A nanobody against a Micrococcaceae DUF2087 domain-containing protein

The site on this DUF2087 domain-containing protein from Micrococcaceae posed a problem of mixed chemistry. A helix carried arginines and glutamates close together, beside a patch of proline, leucine and valine, so a binder had to accommodate both charges while covering nonpolar surface.

Target sequence: MGSLWQAAFAALQHSEFREGYAQLVLGTDPKSVDPEVLRRLESTGLLSVKNGQLAVNPEFFAQSLQLDQQAKPQGPTRYLRLEKLGMMPTNLRDRREVLSLICRRLFEPGKHYPEREVNSLLRVVSDDVSGLRRALVDGGLLARIPDGSSYWLTDSELSATP

Starting nanobody: QVQLQESGGGLVQPGGSLRLSCAASGRTLSTNSMSWFRQAPGKEREFVAVAFGRTGYTFYADSVQGRFTVSRDDAKNTVYLQMNSLKPEDTAVYYCAILVLYDYYGYYDYWGQGTQVTVSS

This is the structural model for those sequences.
């Protein structure tokens, strides 16, 4: 159950998934929606089965709001305010945890990103994009070709469990 | 990590049947969607079927609806594709894919290496 509402928000920030979700809200037959959109939306909890048919989950948002109100800030999320990084922790363990959380929030394992896309993703969580990008590379969480043309999550992040 | 192993491909006459299997190892996959895709020579990979993990719903491409059945055995971490009434246009390499959420933001499709299905008279 965990943080499904955050995964839903992450998916819906992309127009492709948001448009697919909107089509389902308006009653479009699921068979006319791209199956990859359906797979992603279903994985987030936004979909359910009603009367034997795939449909939007009408309780998703209310349930998500209740879970969020009950959540206590623990671990690395205590350094985030409205999902933005405030001050970088000086404690190395806390710093690693926050940076790892940011990586897992923003980057897909196995996907390669040009620097422009990395910057766009990091801007969601920080006003100091270049500083954060450098911290991720220096911390061994994000790897790159030296000229900055391609970035990807390191093998340690691919195998890591929180 | 997740490792996927497909099996059950082969050569079959039109109208015949095959059963593909995809065994996953590395983690329990009970909430993960398990999917089949295929790619014919010179064509883009296309969706075939999915057994959704959270809802349990099964969903099929129109081209295989009524002929193919996807199922899963979560105790064995295995997904199956029963293919009946096979046609020459079903000839392709069939891939298993599993969508894994690592965190609320992170996700990844793990892909098998594929198994060849050839439908020829």
């Amino acid at each position: 159950m965990g943080s499904l509402w955050q995964a839903a928000f992450a998916a819906l920030q992309h127009s492709e998934f948001r448009e697919g979700y909107a089509q389902l809200v308006l009653g479009t037959d699921p068979k006319s929606v791209d199956p990859e959109v359906l797979r992603r939306l279903e994985s987030t909890g936004l979909l359910s089965v009603k009367n034997g048919q795939l449909a939007v989950n009408p309780e998703f948002f209310a349930q998500s709001l209740q879970l969020d109100q009950q959540a206590k800030p623990q671990g690395p999320t205590r350094y985030l305010r409205l999902e933005k990084l405030g001050m970088m922790p000086t404690n190395l363990r806390d710093r690693r945890e926050v940076l790892s959380l940011i990586c897992r929030r923003l980057f897909e394992p196995g996907k390669h990103y040009p620097e422009r896309e990395v910057n766009s993703l990091l801007r969601v969580v920080s006003d100091d994009v270049s500083g954060l990008r450098r911290a991720l590379v220096d911390g061994g969480l994000l790897a790159r070709i030296p000229d900055g043309s391609s970035y990807w999550l390191t093998d340690s992040e691919l195998s890591a469990t929180p | 990590q997740v490792q996927l192993q497909e099996s059950g491909g082969g050569l079959v006459q039109p109208g015949g049947s095959l059963r593909l299997s995809c065994a996953a190892s590395g983690r329990t996959l009970s909430t993960n969607s398990m999917s089949w895709f295929r790619q014919a020579p010179g064509k883009e990979r296309e969706f075939v079927a999915v057994a959704f993990g959270r809802t349990g719903y099964t969903f099929y491409a129109d081209s295989v609806q009524g002929r193919f059945t996807v199922s899963r055995d979560d105790a064995k971490n295995t997904v199956y594709l029963q293919m009946n009434s096979l046609k020459p246009e079903d000839t392709a390499v069939y891939y298993c894919a599993i969508l894994v959420l690592y965190d609320y933001y992170g996700y990844y499709d793990y892909w098998g290496q594929g198994t060849q299905v050839t439908v020829s008279s």

Every structure described here, and every gain, loss or neutral result, was computed rather than measured. Numbering runs sequentially along each chain, with no antibody scheme. Each variant was compared with the working design, initially the starting nanobody.

1. The first variant put glutamine in place of both Phe59 in CDR2 and Tyr107 in CDR3. Phe59 had rested on target Pro30, Lys31, Pro35 and Leu38, and Tyr107 on target Arg40. The variant ranked far worse and gave no reliable pose. Flexible polar amides were probably poor replacements for the rings, though neither substitution was tested alone.

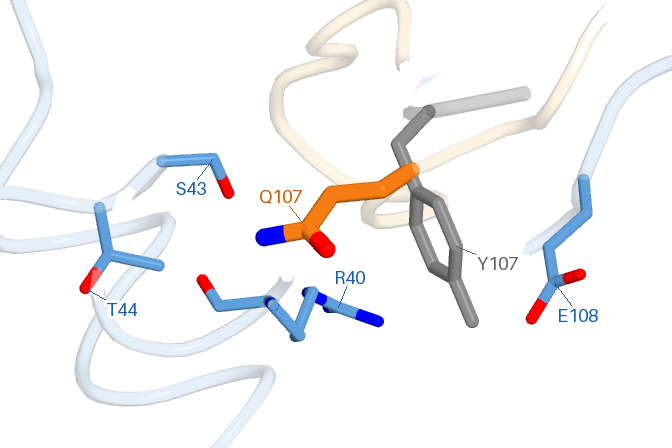
Glutamine (orange) in place of Tyr107 (gray), overlaid on the earlier pose, with target Arg40, Ser43 and Thr44 in blue. Here and below, any dashes link polar atoms that lie close in one sampled model; the text goes by what most predictions agree on, which may be fewer bonds.

2. Tryptophan went in place of Phe59, on that same patch, and phenylalanine in place of CDR3 Tyr104, which had touched target Ser3 and Gln6 and made a backbone hydrogen bond with Ala7. The pair was predicted to strengthen binding and was carried forward. In a shifted pose, Trp59 met target Pro35 and Phe104 met target Met87, while binder Ser35 lost its hydrogen bond to target Arg39. Better nonpolar packing at either position may have helped.

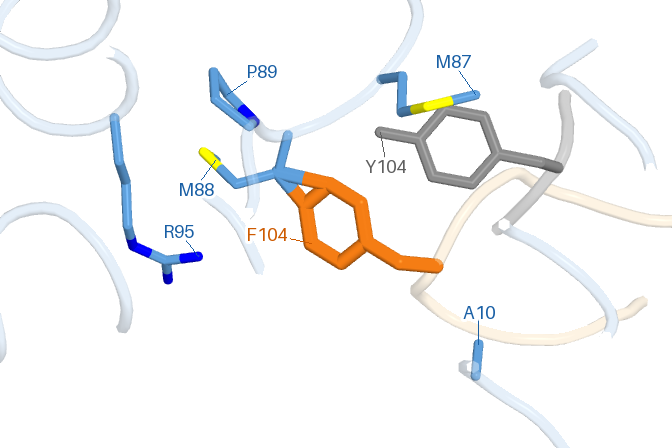
Phenylalanine in place of Tyr104, shown in the new pose near target Ala10, Met87 and Met88.

3. Next came phenylalanine in place of CDR2 Arg54 and asparagine in place of CDR3 Asp103. Arg54 had lain against target Leu4 and hydrogen-bonded to Glu42 and Ser43; Asp103 had bonded to the target's Gly2 backbone and touched Met87. Predicted affinity was much lower, and the model could not place the nanobody with confidence. One plausible cost was that phenylalanine cannot donate arginine's hydrogen bond to the Ser43 backbone.

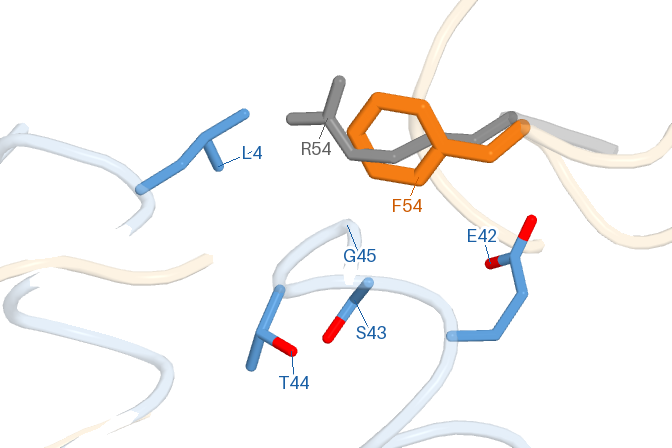
Phenylalanine in place of Arg54, overlaid on the earlier pose beside target Leu4, Glu42 and Ser43.

4. This variant had glutamate in place of Asp103, the partner of target Gly2 and Met87, and leucine in place of CDR3 Tyr105, which had no stable contact. It underperformed badly in silico. The nanobody moved, bringing Glu103 to target Ser3 and Leu105 to target Leu101 and Arg105, while Trp59 left target Pro35. The longer acid may have been unable to keep the Gly2 hydrogen bond.

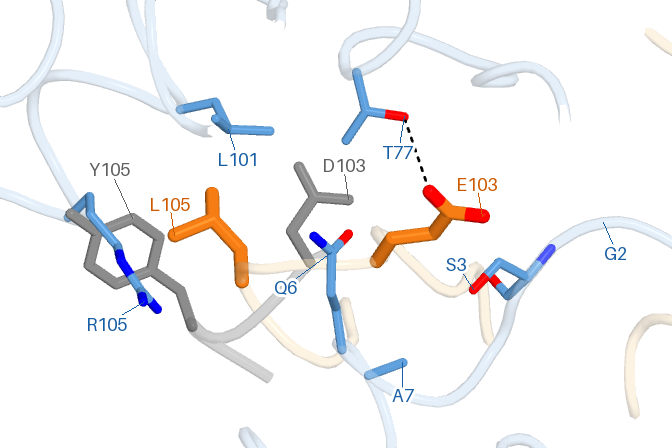
Glutamate in place of Asp103 and leucine in place of Tyr105, shown in the new pose with target Gly2, Ser3, Leu101 and Arg105.

5. Tyrosine was tried in place of CDR1 Ser35, which by then only grazed target Arg39. By the model, the variant was far less likely to bind. No dependable pose emerged, but the result suggested too little room for a ring beside that arginine.

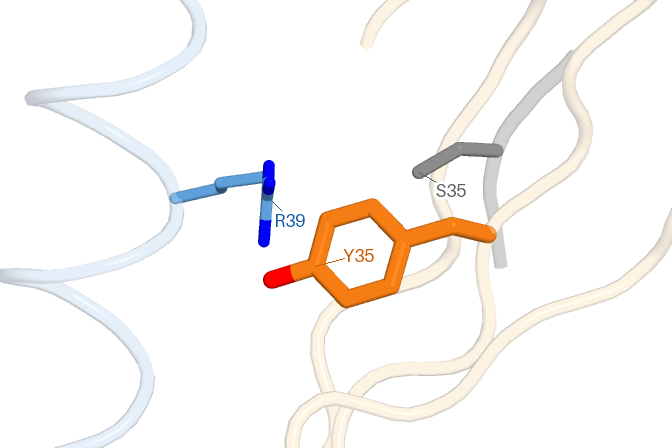
Tyrosine in place of Ser35, beside target Arg39.

6. Leucine went in place of CDR2 Tyr57, which had covered target Val49, Gln53 and Leu54, and phenylalanine in place of Tyr107, which had leaned on and hydrogen-bonded to target Arg40. The variant ranked better and became the working design. The pose shifted: Leu57 kept the same partners, Phe107 contacted target Ala11, Arg40 and Thr44, and binder Phe37 and Val50 settled against target Arg39. Broader packing may have outweighed the lost hydrogen bond.

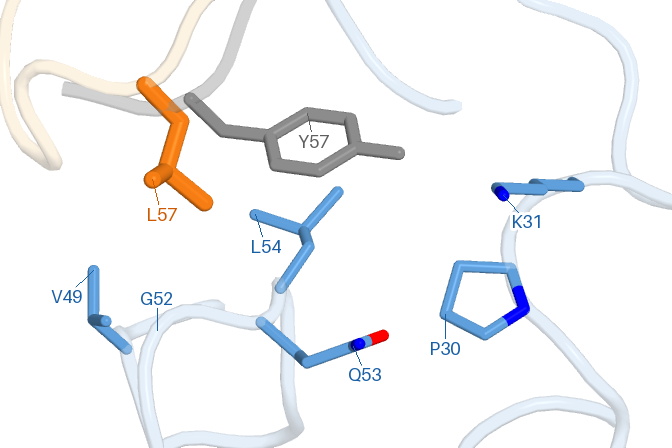
Leucine in place of Tyr57, with target Val49, Gln53 and Leu54.

7. Tyrosine returned in place of both Leu57, on target Val49, Gln53 and Leu54, and Phe104, which now only brushed target Gln6, Glu83 and Arg105. This was predicted to weaken binding greatly. In the altered pose, Tyr57 touched target Val49 and Gly52, and Tyr104 reached target Gln6, Leu80 and Arg81. Losing position 57's contacts with Gln53 and Leu54 was a possible cause.

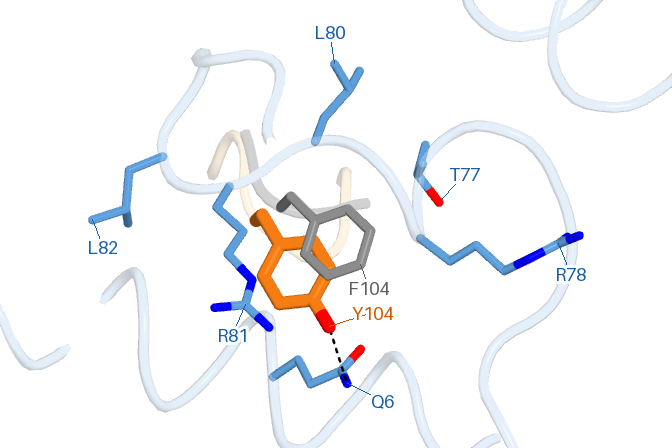
Tyrosine in place of Phe104, shown in the new pose with target Gln6, Leu80 and Arg81.

8. Glutamate was put in place of CDR3 Tyr108, which had no lasting contact with the target. Predicted affinity was essentially unchanged, and the substitution was not kept. Although the pose moved, the glutamate also found no partner, which probably explained the tolerance.

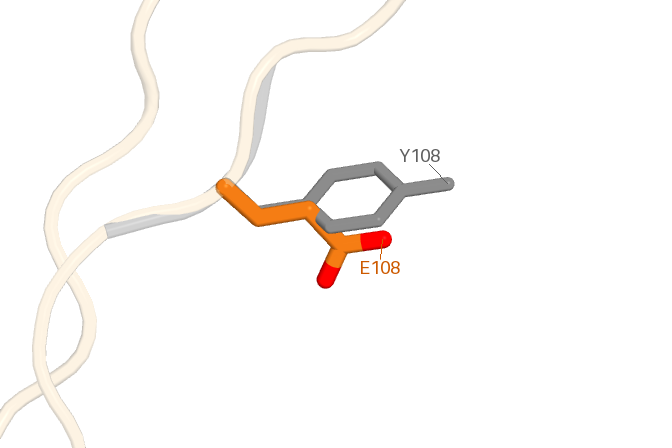
Glutamate in place of Tyr108, with no target residue near enough to draw.

9. Asparagine in place of Asp103, which had hydrogen-bonded to target Gly2, came with glutamate in place of Phe107, which had covered target Ala11, Arg40 and Thr44. The variant underperformed in silico. After a pose shift, Asn103 had no steady partner. Glu107 formed a salt bridge with target Arg40 and a hydrogen bond with Ser43, but binder Asp109 lost its own bridge to Arg40. The new polar contacts apparently did not repay what was lost.

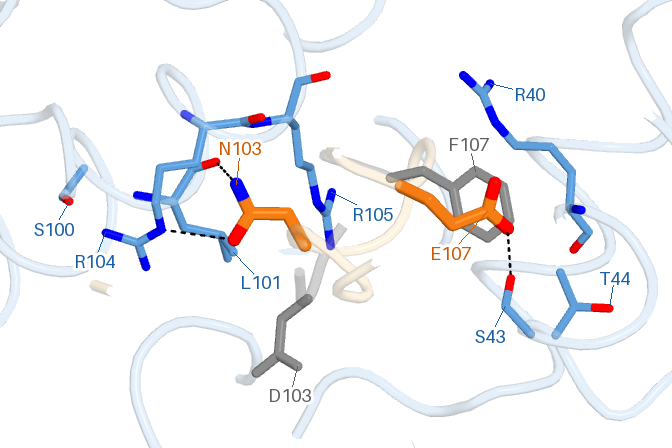
Asparagine in place of Asp103 and glutamate in place of Phe107, shown in the new pose with target Arg40, Ser43 and Thr44.

10. In CDR1, threonine went in place of Ser33 and tryptophan in place of Ser35. The serines had hydrogen-bonded to target Glu42 and Arg39, respectively. The variant ranked far worse, without a trustworthy pose. Crowding at position 35 would fit the earlier tyrosine result, although the threonine's share remained unknown.

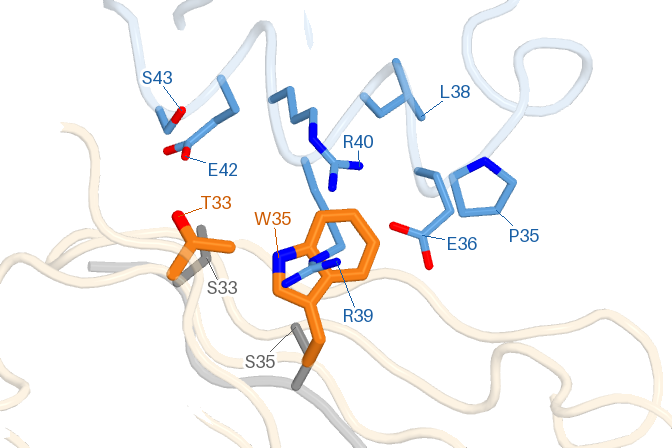
Threonine in place of Ser33 and tryptophan in place of Ser35, overlaid on the earlier pose near target Arg39 and Glu42.

11. Asparagine was tried in place of CDR3 Asp109, which had formed salt bridges with target Arg39 and Arg40 while lying near the like charge of Glu36. Predicted affinity was lower. In the shifted pose, Asn109 made only a hydrogen bond to Arg39, suggesting that attraction to the arginines had outweighed repulsion from the glutamate.

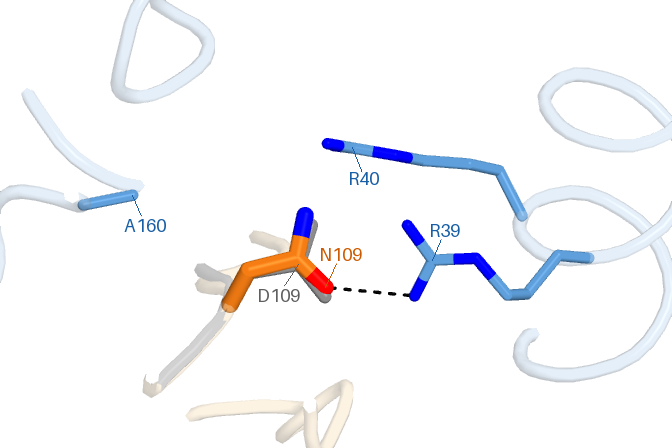
Asparagine in place of Asp109, shown in the new pose with target Arg39 and Arg40.

12. Aspartate went in place of CDR1 Leu29, which had no persistent target contact. The variant outperformed the working design in silico and replaced it. Asp29 had no steady partner either, and although binder Arg54 gained packing against target Glu42, the contacts did not really explain the gain.

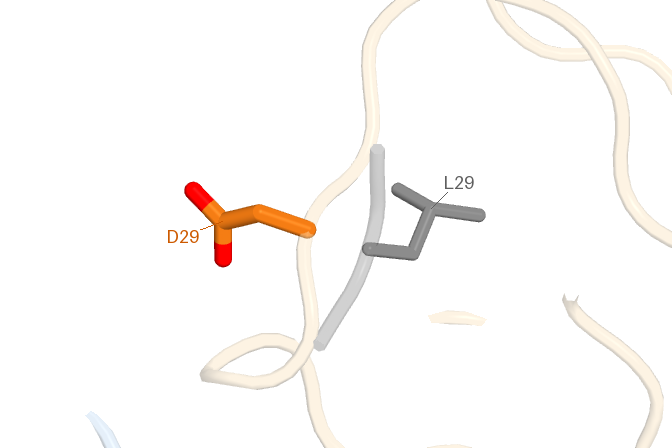
Aspartate in place of Leu29, shown in the new pose with no target residue near enough to draw.

13. Leucine in place of CDR2 Gly53 was combined with lysine in place of CDR3 Tyr102. The old residues had only skimmed target Glu42 and Arg104, respectively. The model made this variant much less likely to bind. Leu53 still hardly reached Glu42, Lys102 found no partner, and binder Phe37 left target Arg39. These small changes explained little, though the loop may have needed glycine's backbone freedom.

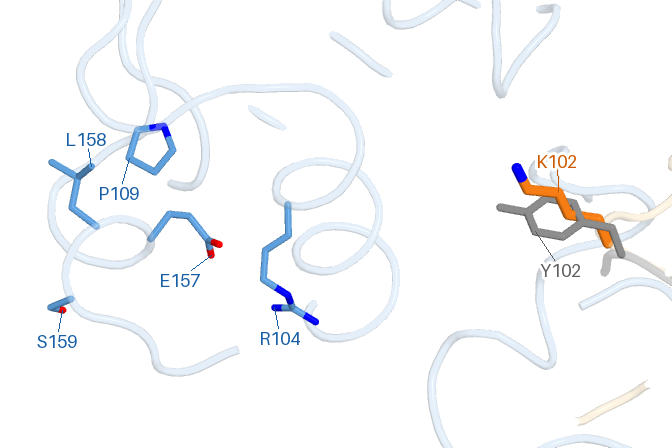
Lysine in place of Tyr102, with target Arg104 and Pro109.

14. Histidine was put in place of CDR2 Thr55, which had hydrogen-bonded to target Glu42 through both backbone and side chain and nestled against Glu42, Ser48 and Val49. The substitution was predicted to weaken binding sharply. His55 kept the packing and a side-chain bond, but the backbone bond disappeared and binder Phe52 lost target Leu38. The larger ring probably disturbed the loop's close fit.

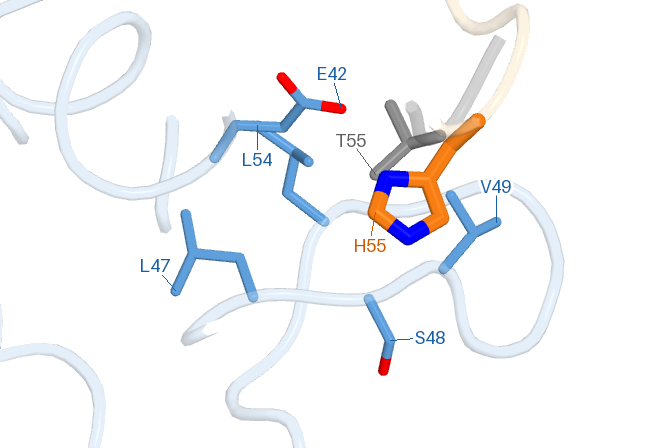
Histidine in place of Thr55, with target Glu42, Ser48 and Val49.

15. Tyrosine was tested alone in place of Phe104, which had made only glancing contact with target Gln6. It ranked about the same and was not retained. Tyr104 merely brushed target Gln6, Ala10 and Glu83. This tolerance pointed to Tyr57 as the likelier liability in variant 7, although the working design had since changed.

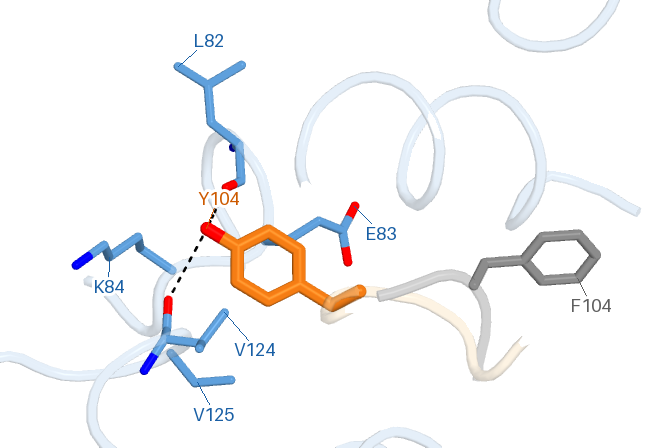
Tyrosine in place of Phe104, shown in the new pose near target Leu82, Glu83 and Lys84.

16. Tryptophan went in place of CDR3 Leu99, which had lain against target Arg39 and Arg40. Predicted affinity was far lower. Trp99 touched both and added target Ser43, but the pose moved, taking binder Phe37 and Val50 off Arg39 and Phe107 off Arg40. The bulky indole seemed to displace its neighbours.

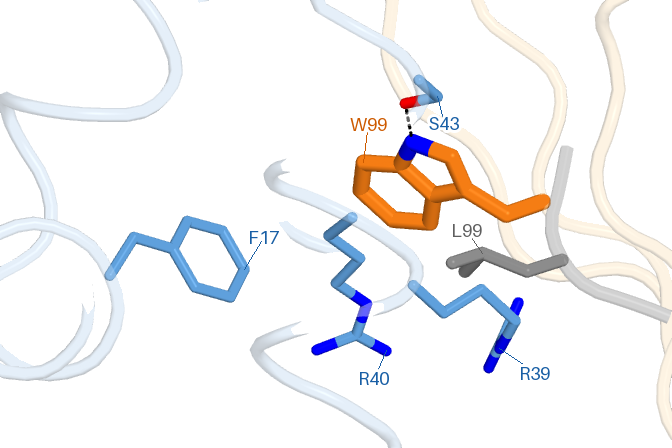
Tryptophan in place of Leu99, with target Arg39, Arg40 and Ser43.

17. Glutamine was tried in place of Asp109, the salt-bridge partner of target Arg39 and Arg40. The variant ranked worse. As with asparagine, the pose shifted and only a hydrogen bond to Arg39 remained. Amides of different lengths thus behaved alike, implying that the charge mattered.

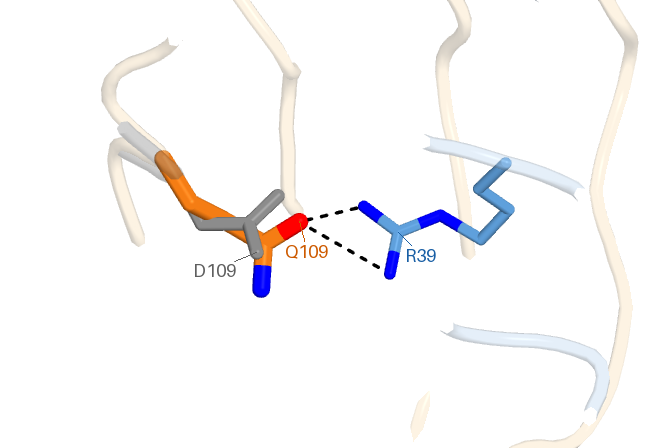
Glutamine in place of Asp109, shown in the new pose beside target Arg39.

18. Tyrosine in place of Trp59, which had covered target Pro30, Lys31, Leu38 and Leu54, accompanied threonine in place of Leu99, which had rested on target Arg39 and Arg40. The pair underperformed in silico. In a shifted pose, Tyr59 kept the same partners, while Thr99 traded its packing for a hydrogen bond to Arg39. Either smaller side chain may have buried less nonpolar surface.

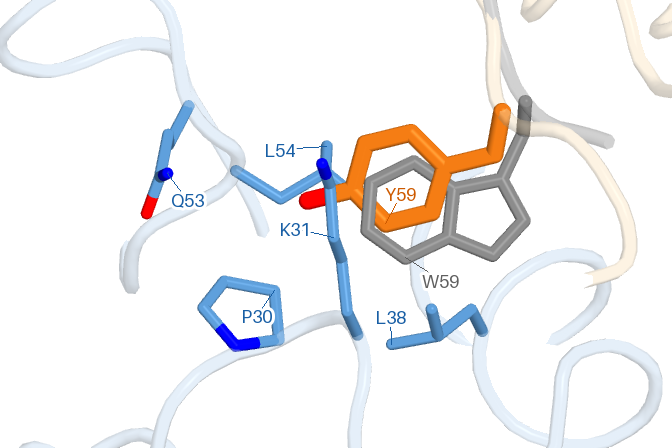
Tyrosine in place of Trp59, with target Pro30, Lys31, Leu38 and Leu54.

The best design overall was variant 12, carrying the new residues Asp29, Leu57, Trp59, Phe104 and Phe107. It ranked far better than the starting nanobody, and its interface was predicted with moderate confidence.

Final nanobody: QVQLQESGGGLVQPGGSLRLSCAASGRTDSTNSMSWFRQAPGKEREFVAVAFGRTGLTWYADSVQGRFTVSRDDAKNTVYLQMNSLKPEDTAVYYCAILVLYDFYGFYDYWGQGTQVTVSS

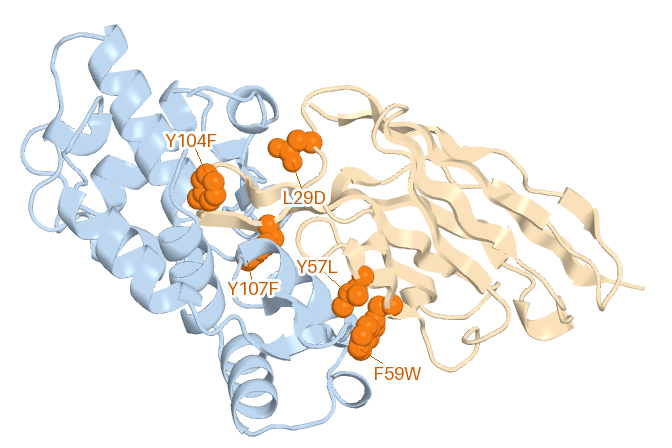
The final complex, with the target pale blue, the nanobody pale orange and the substituted side chains as orange spheres.

The predictions favored a binder that surrounded target Arg39 and Arg40 with nonpolar side chains (Phe37, Phe47, Val50, Leu99 and Phe107), met their charge with Asp109, and kept a small hydrogen-bonding serine at 35. Target Glu42 was best served by hydrogen bonds from binder Ser33, Thr55 and the Arg54 backbone. Over the neighbouring nonpolar patch, the favored binder placed Phe52, Leu57 and Trp59, although the substitutions at 57, 59, 104 and 107 were gained only in pairs. Aspartate was preferred at 29 for no evident reason, while 104 tolerated tyrosine and 108 glutamate. The predictions argued against bulky rings at binder positions 35, 55 and 99 and neutral amides at 109. Less certainly, because the evidence came from paired substitutions, they also disfavored glutamine or glutamate at 107 and replacing Gly53, Arg54 or Asp103.